# Side-chain swaps in a nanobody designed against a DUF1905 protein

The target is a DUF1905 domain-containing protein from Agreia bicolorata.

Target sequence: MKPVIFDAQLYSLPSTNAWVFVSLPLDASDEIRERTSVPRPGFGSVYVTATIGSTTWTTSIFPESGGGPYVLPVKKTVRSAEGIAVGDTATVTVEIDLSRY

Starting nanobody, numbered sequentially along the chain: QVQLVESGGGSVQAGGSLRLSCAASGYSLEDYAIGWFRQAPGKEREGVAALRPFLGRSYYADSVKGRFTVSLDNAKNTVYLQMNSLKPEDTALYYCAAVDPLRNPGFKPSDWDYWGQGTQVTVSA

The predicted pose of the binder on its target:
Amino acid sequence: MKPVIFDAQLYSLPSTNAWVFVSLPLDASDEIRERTSVPRPGFGSVYVTATIGSTTWTTSIFPESGGGPYVLPVKKTVRSAEGIAVGDTATVTVEIDLSRY
Amino acid sequence: QVQLVESGGGSVQAGGSLRLSCAASGYSLEDYAIGWFRQAPGKEREGVAALRPFLGRSYYADSVKGRFTVSLDNAKNTVYLQMNSLKPEDTALYYCAAVDPLRNPGFKPSDWDYWGQGTQVTVSA
Repeated sequence: MKPVIFDAQLYSLPSTNAWVFVSLPLDASDEIRERTSVPRPGFGSVYVTATIGSTTWTTSIFPESGGGPYVLPVKKTVRSAEGIAVGDTATVTVEIDLSRY
Repeated sequence: QVQLVESGGGSVQAGGSLRLSCAASGYSLEDYAIGWFRQAPGKEREGVAALRPFLGRSYYADSVKGRFTVSLDNAKNTVYLQMNSLKPEDTALYYCAAVDPLRNPGFKPSDWDYWGQGTQVTVSA
């Protein structure tokens, strides 16, 4: 699957101030959902390799209820390395290893 | 070091209710994925419910949907499993489990790192 490249604003959820996310584009989310639709563990989440700036890390993206955009956690080590915070916009690259699915 | 302690098990008649608790020490449960599993005699351990607090998401096995509810009380650092409309088939040893929230655990027990010792639930006809 081609890498997904997008700009997104970092945000936190009301349920936890410690967690920071970006949302993937809906069209990319729909393709990911289709390409990973086989029965699997993980409650619909997908392993990805994410890149912001010069920092690349492995993590998961998580589905929204109702089939909306996937969300990507942006951990503190990444935010510190790239000098970004809640409210900032970052260019994000997401790659999926389909061999897991 | 992560320690999980289940409580609240017991015996009830079919159609009854129980609430299981899983208290944690050494870490905050809202920073983990938390799961409930069960094992009946002679059967493999199976997933029942799971919670990803950082997303506000809960997940259920088909056999318990609509009857069981998982929740987290952050102030008490305790996860609950509310079990309603209990059936004899729900009789099992119930386990609480936790794992790094960014992993992709499903109901596969080998994907979970930390386990409690279990609490027995017995449902009589």

Every structure and binding outcome described here is computed, not measured.

## 1. R52N

In the binder's CDR2, R52 lies against target F43 and F62. With asparagine there, the variant is a poorer predicted binder than the starting design. It has no reliable modelled pose, so its contacts are unknown. Asparagine may be too short to cover these rings as arginine does.

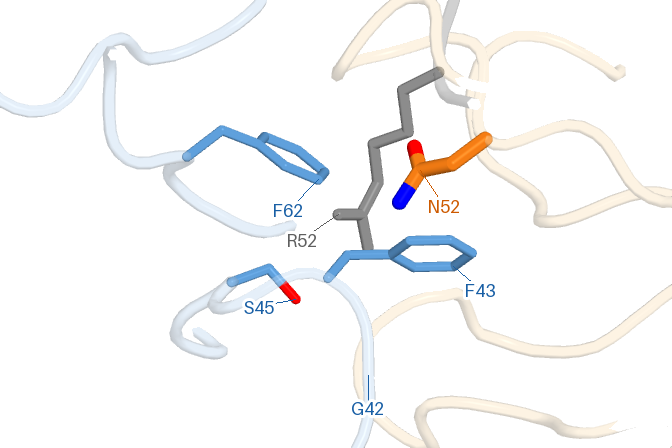
R52N near target F43, S45 and F62, with the old side chain gray, the new one orange and target residues blue. The close-ups each come from a single predicted structure, whose polar contacts are dashed; a bond that most other predictions lack is treated as absent in the text.

## 2. N104L and G106I

Both swaps fall in CDR3. Binder N104 hydrogen-bonds to target S45 and S60 and, through its backbone, to Y47, while G106 grazes target P41, G42 and F43. The pair underperforms in silico. No placement is trustworthy, and lost polar bonding cannot be separated from added bulk as the cause.

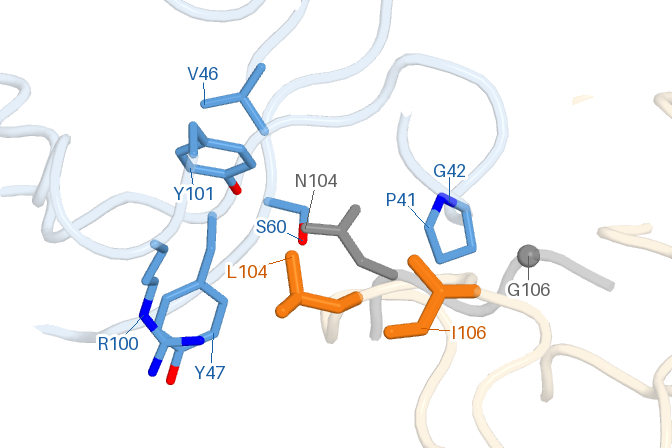
N104L and G106I with target P41, G42, Y47 and S60.

## 3. G106E

Glutamate replaces the binder glycine that skims target P41, G42 and F43. The result is a poorer predicted binder, so the starting design remains the running best. The pose is again uncertain, but a side chain so near the target loop could crowd it or restrict a backbone shape that glycine permits.

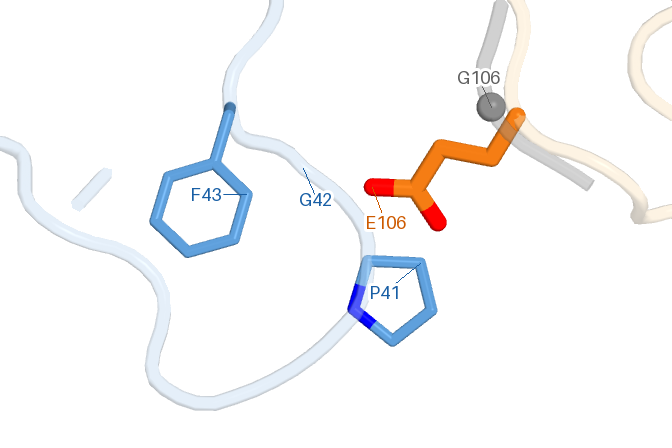
G106E beside target P41, G42 and F43.

## 4. F54M

Binder F54, in CDR2, rests on target W19, F21 and F62. The methionine variant outperforms the start in silico and becomes the running best. M54 keeps those aromatic partners and also reaches target P73. A flexible nonpolar chain probably follows this uneven surface more closely than a rigid ring.

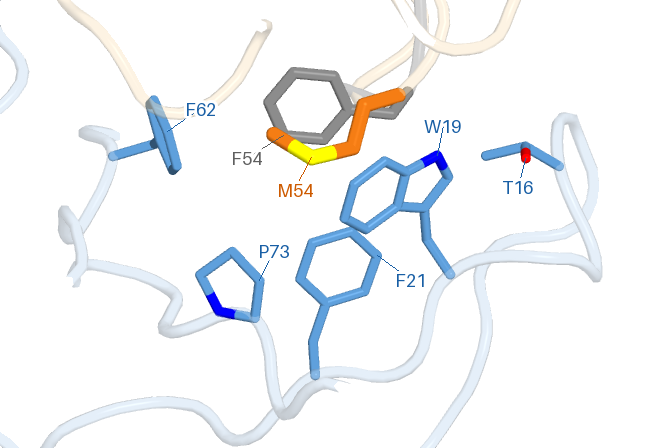
F54M among target W19, F21, F62 and P73.

## 5. N104V

In the running best, binder N104 sits against target S45 and hydrogen-bonds to its side chain and backbone. Valine makes a poorer predicted binder and is dropped. It touches target S45 and Y47 but forms no hydrogen bonds, suggesting that nonpolar contact cannot replace polar pairing here.

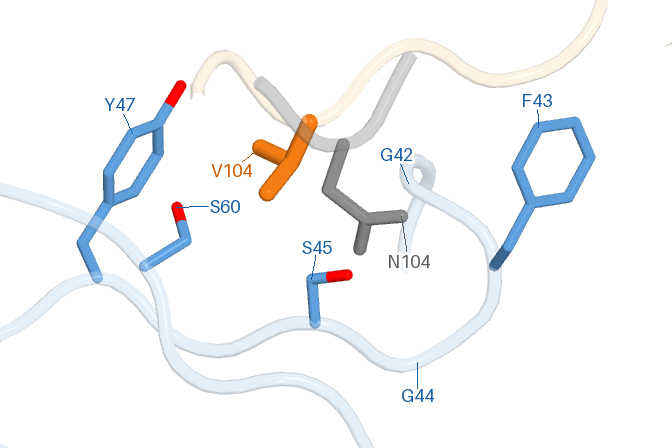
N104V near target S45, Y47 and S60.

## 6. N104S and P105V

These swaps replace the binder asparagine bonded to target S45 and the neighbouring proline, which brushes target G42 and F43. Together they give a far better predicted binder, and both enter the running best.

S104 retains the S45 bonds, lies against target Y47 and hydrogen-bonds through its backbone to target Y47 and S60. Binder L102 gains a backbone-to-backbone bond with S60, while V105 makes only glancing contacts. A smaller polar residue, release of proline's constraint, or both may let CDR3 settle against the target strands.

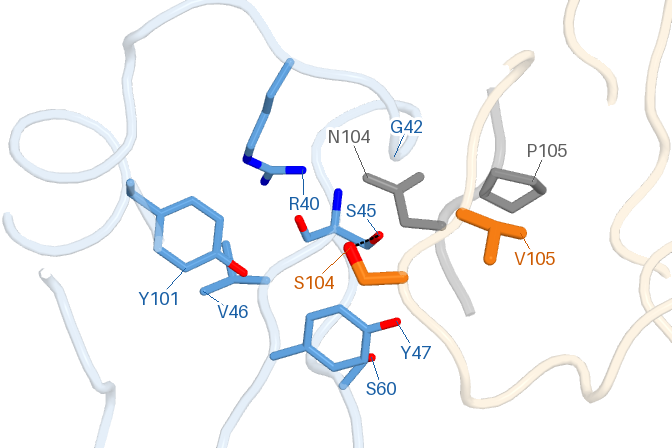
N104S and P105V with target G42, S45, Y47 and S60.

## 7. P101A

Binder P101, in CDR3, leans on target W19. With alanine, the variant outperforms the running best in silico and takes its place. A101 still meets W19. Binder R103 gains a hydrogen bond to target Y47, while L102 loses its backbone-to-backbone bond with target S60. The benefit may come from a small rearrangement of the loop once the proline ring is gone.

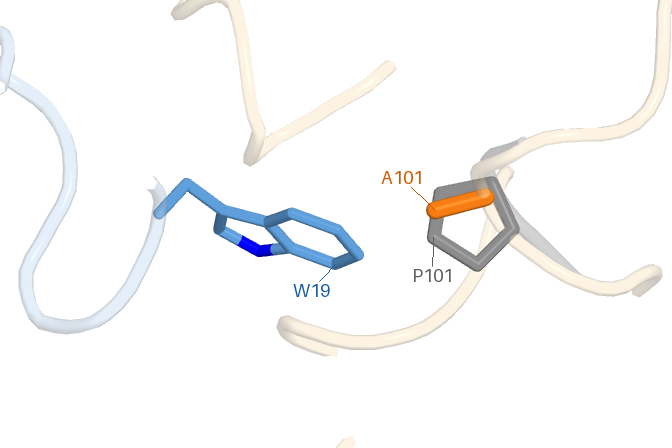
P101A against target W19.

## 8. K108R

Binder K108, in CDR3, has no persistent contact with the target. Arginine yields a comparable predicted binder and is not adopted. It reaches target P41, but this peripheral contact apparently adds little.

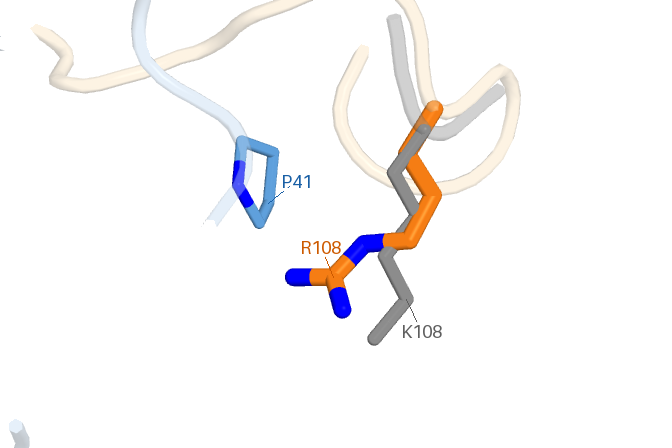
K108R beside target P41.

## 9. S58G and K108R

Neither binder S58, in CDR2, nor K108 steadily engages the target. In silico, the double swap performs about as well as the running best, which stands. G58 makes no lasting contact, R108 only grazes target P41, and binder S104 loses its backbone bond to target S60. That bond alone does not seem decisive.

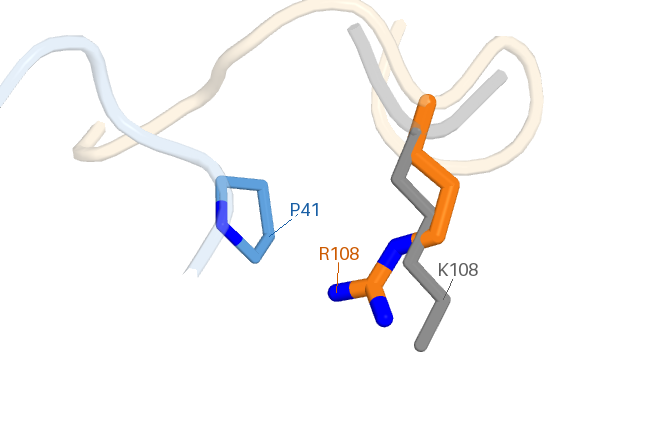
K108R in the double variant, with target P41.

## 10. W112Y

Binder W112, late in CDR3, makes no sustained target contact. The tyrosine variant is neither a better nor a poorer predicted binder, and tryptophan stays. Y112 also remains off the target, which likely explains the indifference.

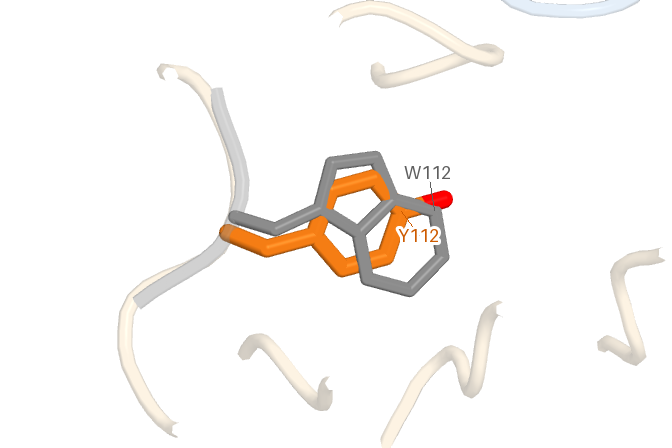
W112Y, with no target residue near enough to draw.

## 11. Y59S

The ring of binder Y59, in CDR2, meets target F43. Serine underperforms by a wide margin in silico. It still touches F43, but so small a polar group presumably covers much less of the phenyl ring. Keeping a contact does not guarantee keeping its value.

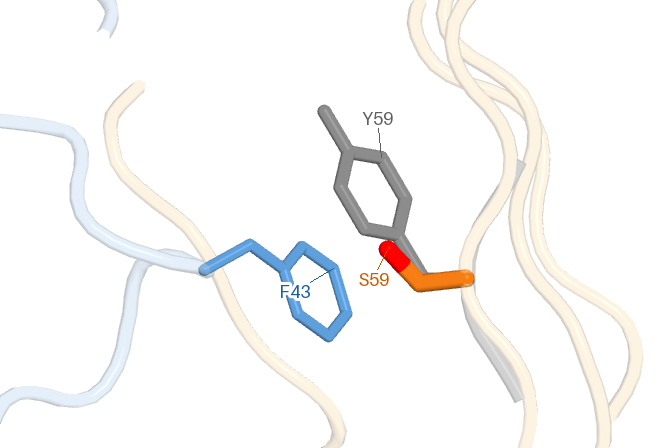
Y59S next to target F43.

## 12. S104V

Binder S104 hydrogen-bonds to target S45 and, through its backbone, to Y47 and S60. Swapping it for valine produces a poorer predicted binder. V104 touches target S45, V46 and Y47 and keeps the Y47 bond, and binder L102 picks up target F62, but the bonds from position 104 to S45 and S60 disappear. As in variant 5, greasy contact seems an inadequate substitute for a polar side chain.

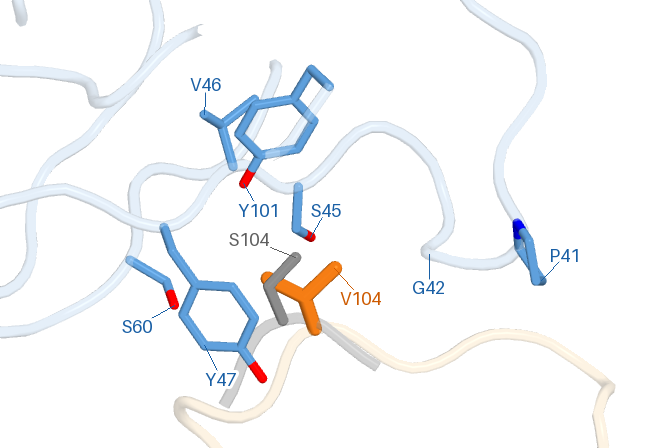
S104V with target S45, V46, Y47 and S60.

## 13. S104P

Proline replaces the same binder serine, the partner of target S45, Y47 and S60. This variant underperforms in silico. P104 rests against S45 and Y47 without hydrogen bonding, and binder R103 loses its bond to Y47. Proline has neither a hydroxyl nor a backbone NH to donate, which plausibly accounts for the decline.

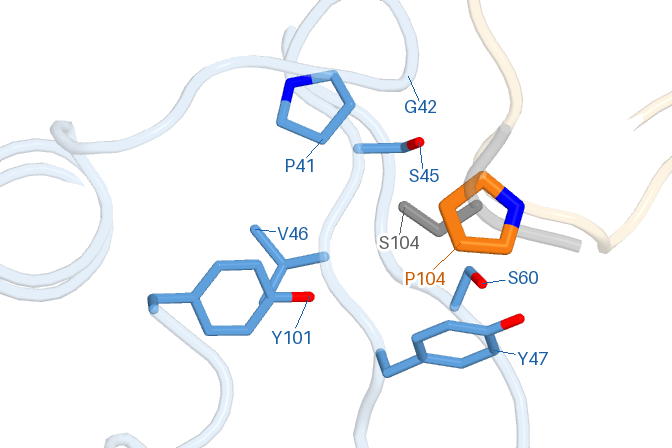
S104P with target S45, Y47 and S60.

## 14. S58G

Binder S58, which has no stable target partner, now changes alone. The variant roughly matches the running best in silico and is not retained. Glycine has no partner either, consistent with a side chain that contributes little to the interface.

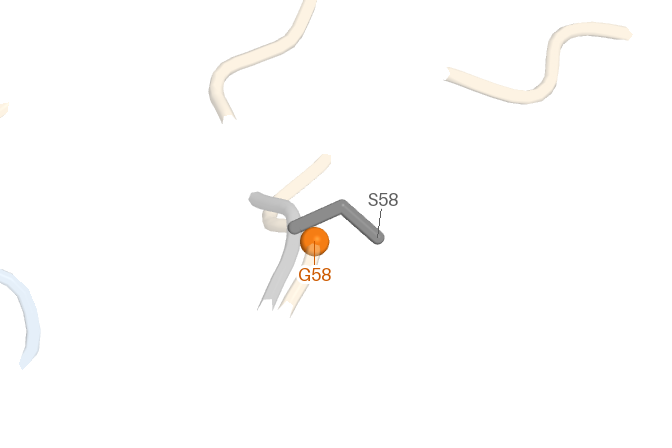
S58G, with no target residue within drawing range.

## 15. F107M

Binder F107, in CDR3, presses against target F43. Methionine here makes a much poorer predicted binder. The F43 contact persists, so the contacts alone do not explain the drop. This site may need the broad, rigid face of a ring, even though the same swap helps at binder position 54.

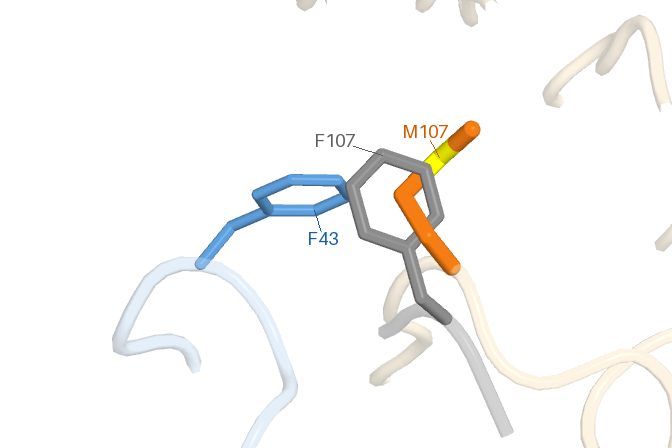
F107M against target F43.

## 16. R57Y and F107I

Binder R57, in CDR2, hydrogen-bonds to the backbone of target P63 and lies along E64, while F107 meets target F43. The combination is a far poorer predicted binder.

Y57 touches P63 and E64 without the hydrogen bond, and I107 touches target P41 and F43. New contacts from binder M54, L55 and W112 to target T16, V71 and F43, respectively, do not compensate. Losing the ring at 107 could suffice, given variant 15, but the share due to R57Y is unknown.

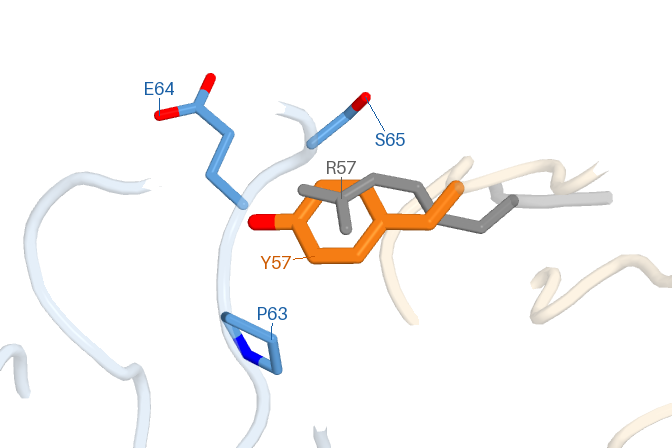
R57Y beside target P63, E64 and S65.

## 17. L55N and Y59F

In CDR2, binder L55 nestles against target F21 and F62, and Y59 against F43. The variant carrying both swaps underperforms in silico. N55 only skims target L13 and F62, F59 keeps the F43 contact, and binder V105 gains a backbone bond to target G42. Weaker hydrophobic packing at 55 is a likely cause, although the missing tyrosine hydroxyl may also matter.

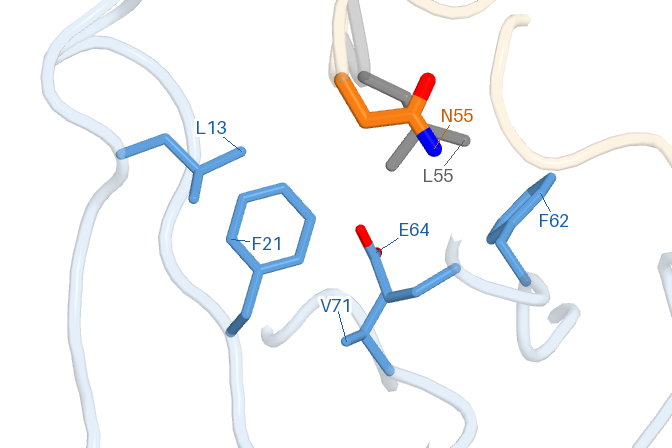
L55N near target L13, F21 and F62.

## 18. L55Q and R57G

These swaps remove the binder leucine that meets target F21 and F62 and the arginine that meets P63 and E64. The variant is a much poorer predicted binder.

Q55 retains only F62, and G57 has no steady partner. CDR3 changes too: binder V105 bonds to the backbone of target G42, but R103 loses its bond to target Y47, and S104 loses its S45 packing and S60 bond. Weakening CDR2 may shift the whole binder, though neither swap can be singled out.

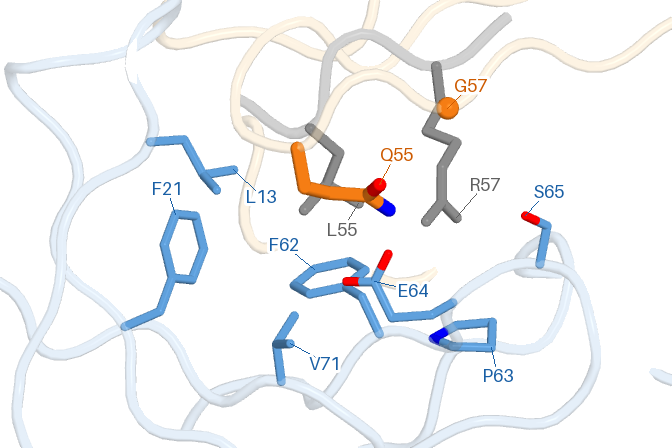
L55Q and R57G with target F21, F62, P63 and E64.

## 19. G106I

Binder G106 lightly touches target G42 and F43 in the running best. Isoleucine, this time alone, underperforms severely in silico. It lodges against target P41 and G42, and binder V105 gains a backbone bond to G42, but the bonds from binder R103 to target Y47 and from S104 to target S60 vanish. Added bulk probably displaces CDR3, a reading that also fits variants 2 and 3.

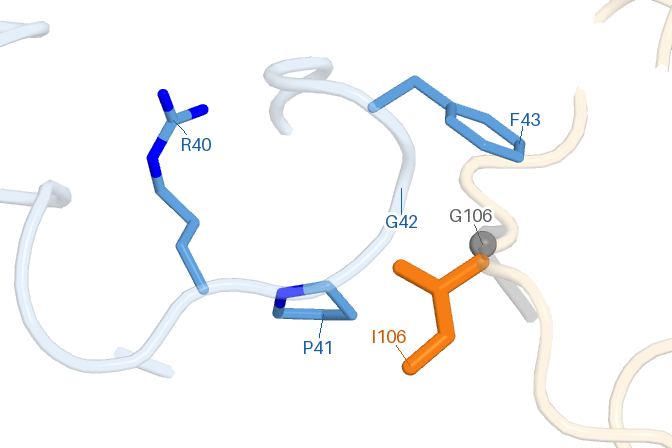
G106I beside target P41, G42 and F43.

## The best design and what the target favors

The overall best is variant 7, carrying F54M, P101A, N104S and P105V. It is a far better predicted binder than the start, and its interface is modelled with confidence.

Final sequence: QVQLVESGGGSVQAGGSLRLSCAASGYSLEDYAIGWFRQAPGKEREGVAALRPMLGRSYYADSVKGRFTVSLDNAKNTVYLQMNSLKPEDTALYYCAAVDALRSVGFKPSDWDYWGQGTQVTVSA

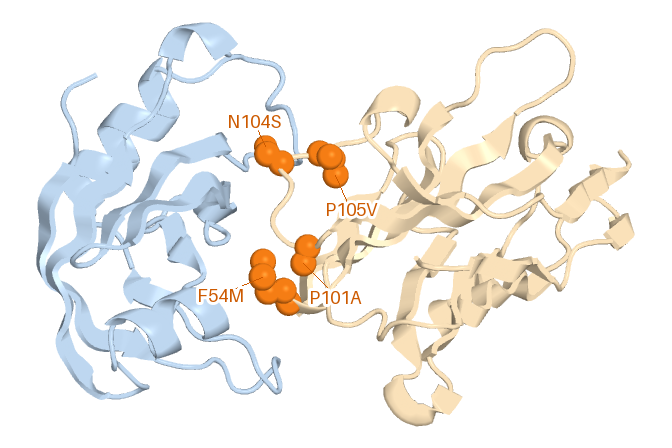
The final complex, with the target pale blue, the binder pale orange and side chains that differ from the start as orange spheres.

The predictions favor nonpolar cover for the target's exposed rings. Target F43 is met by binder A50, Y59 and F107, and replacing the ring at 59 with serine or at 107 with methionine is very costly. The patch of target W19, F21, F62 and P73 takes binder M54, L55, A101 and L102, with methionine preferred to phenylalanine at 54 and alanine to proline at 101. Binder R52 also covers F62 and fares better than asparagine. Keeping L55 and R57, the partner of target P63 and E64, looks prudent, although both are changed only in double swaps.

At target S45, Y47 and S60, the predictions favor hydrogen bonding from CDR3, supplied by R103, the L102 backbone and a small polar residue at 104. Serine there, paired with V105, gives the largest computed gain, and glycine is preferred at 106. The swaps tried at binder 58, 108 and 112 make little difference. The changes to avoid are valine or proline at 104, a bulky or acidic side chain at 106, and loss of the aromatic rings that face target F43.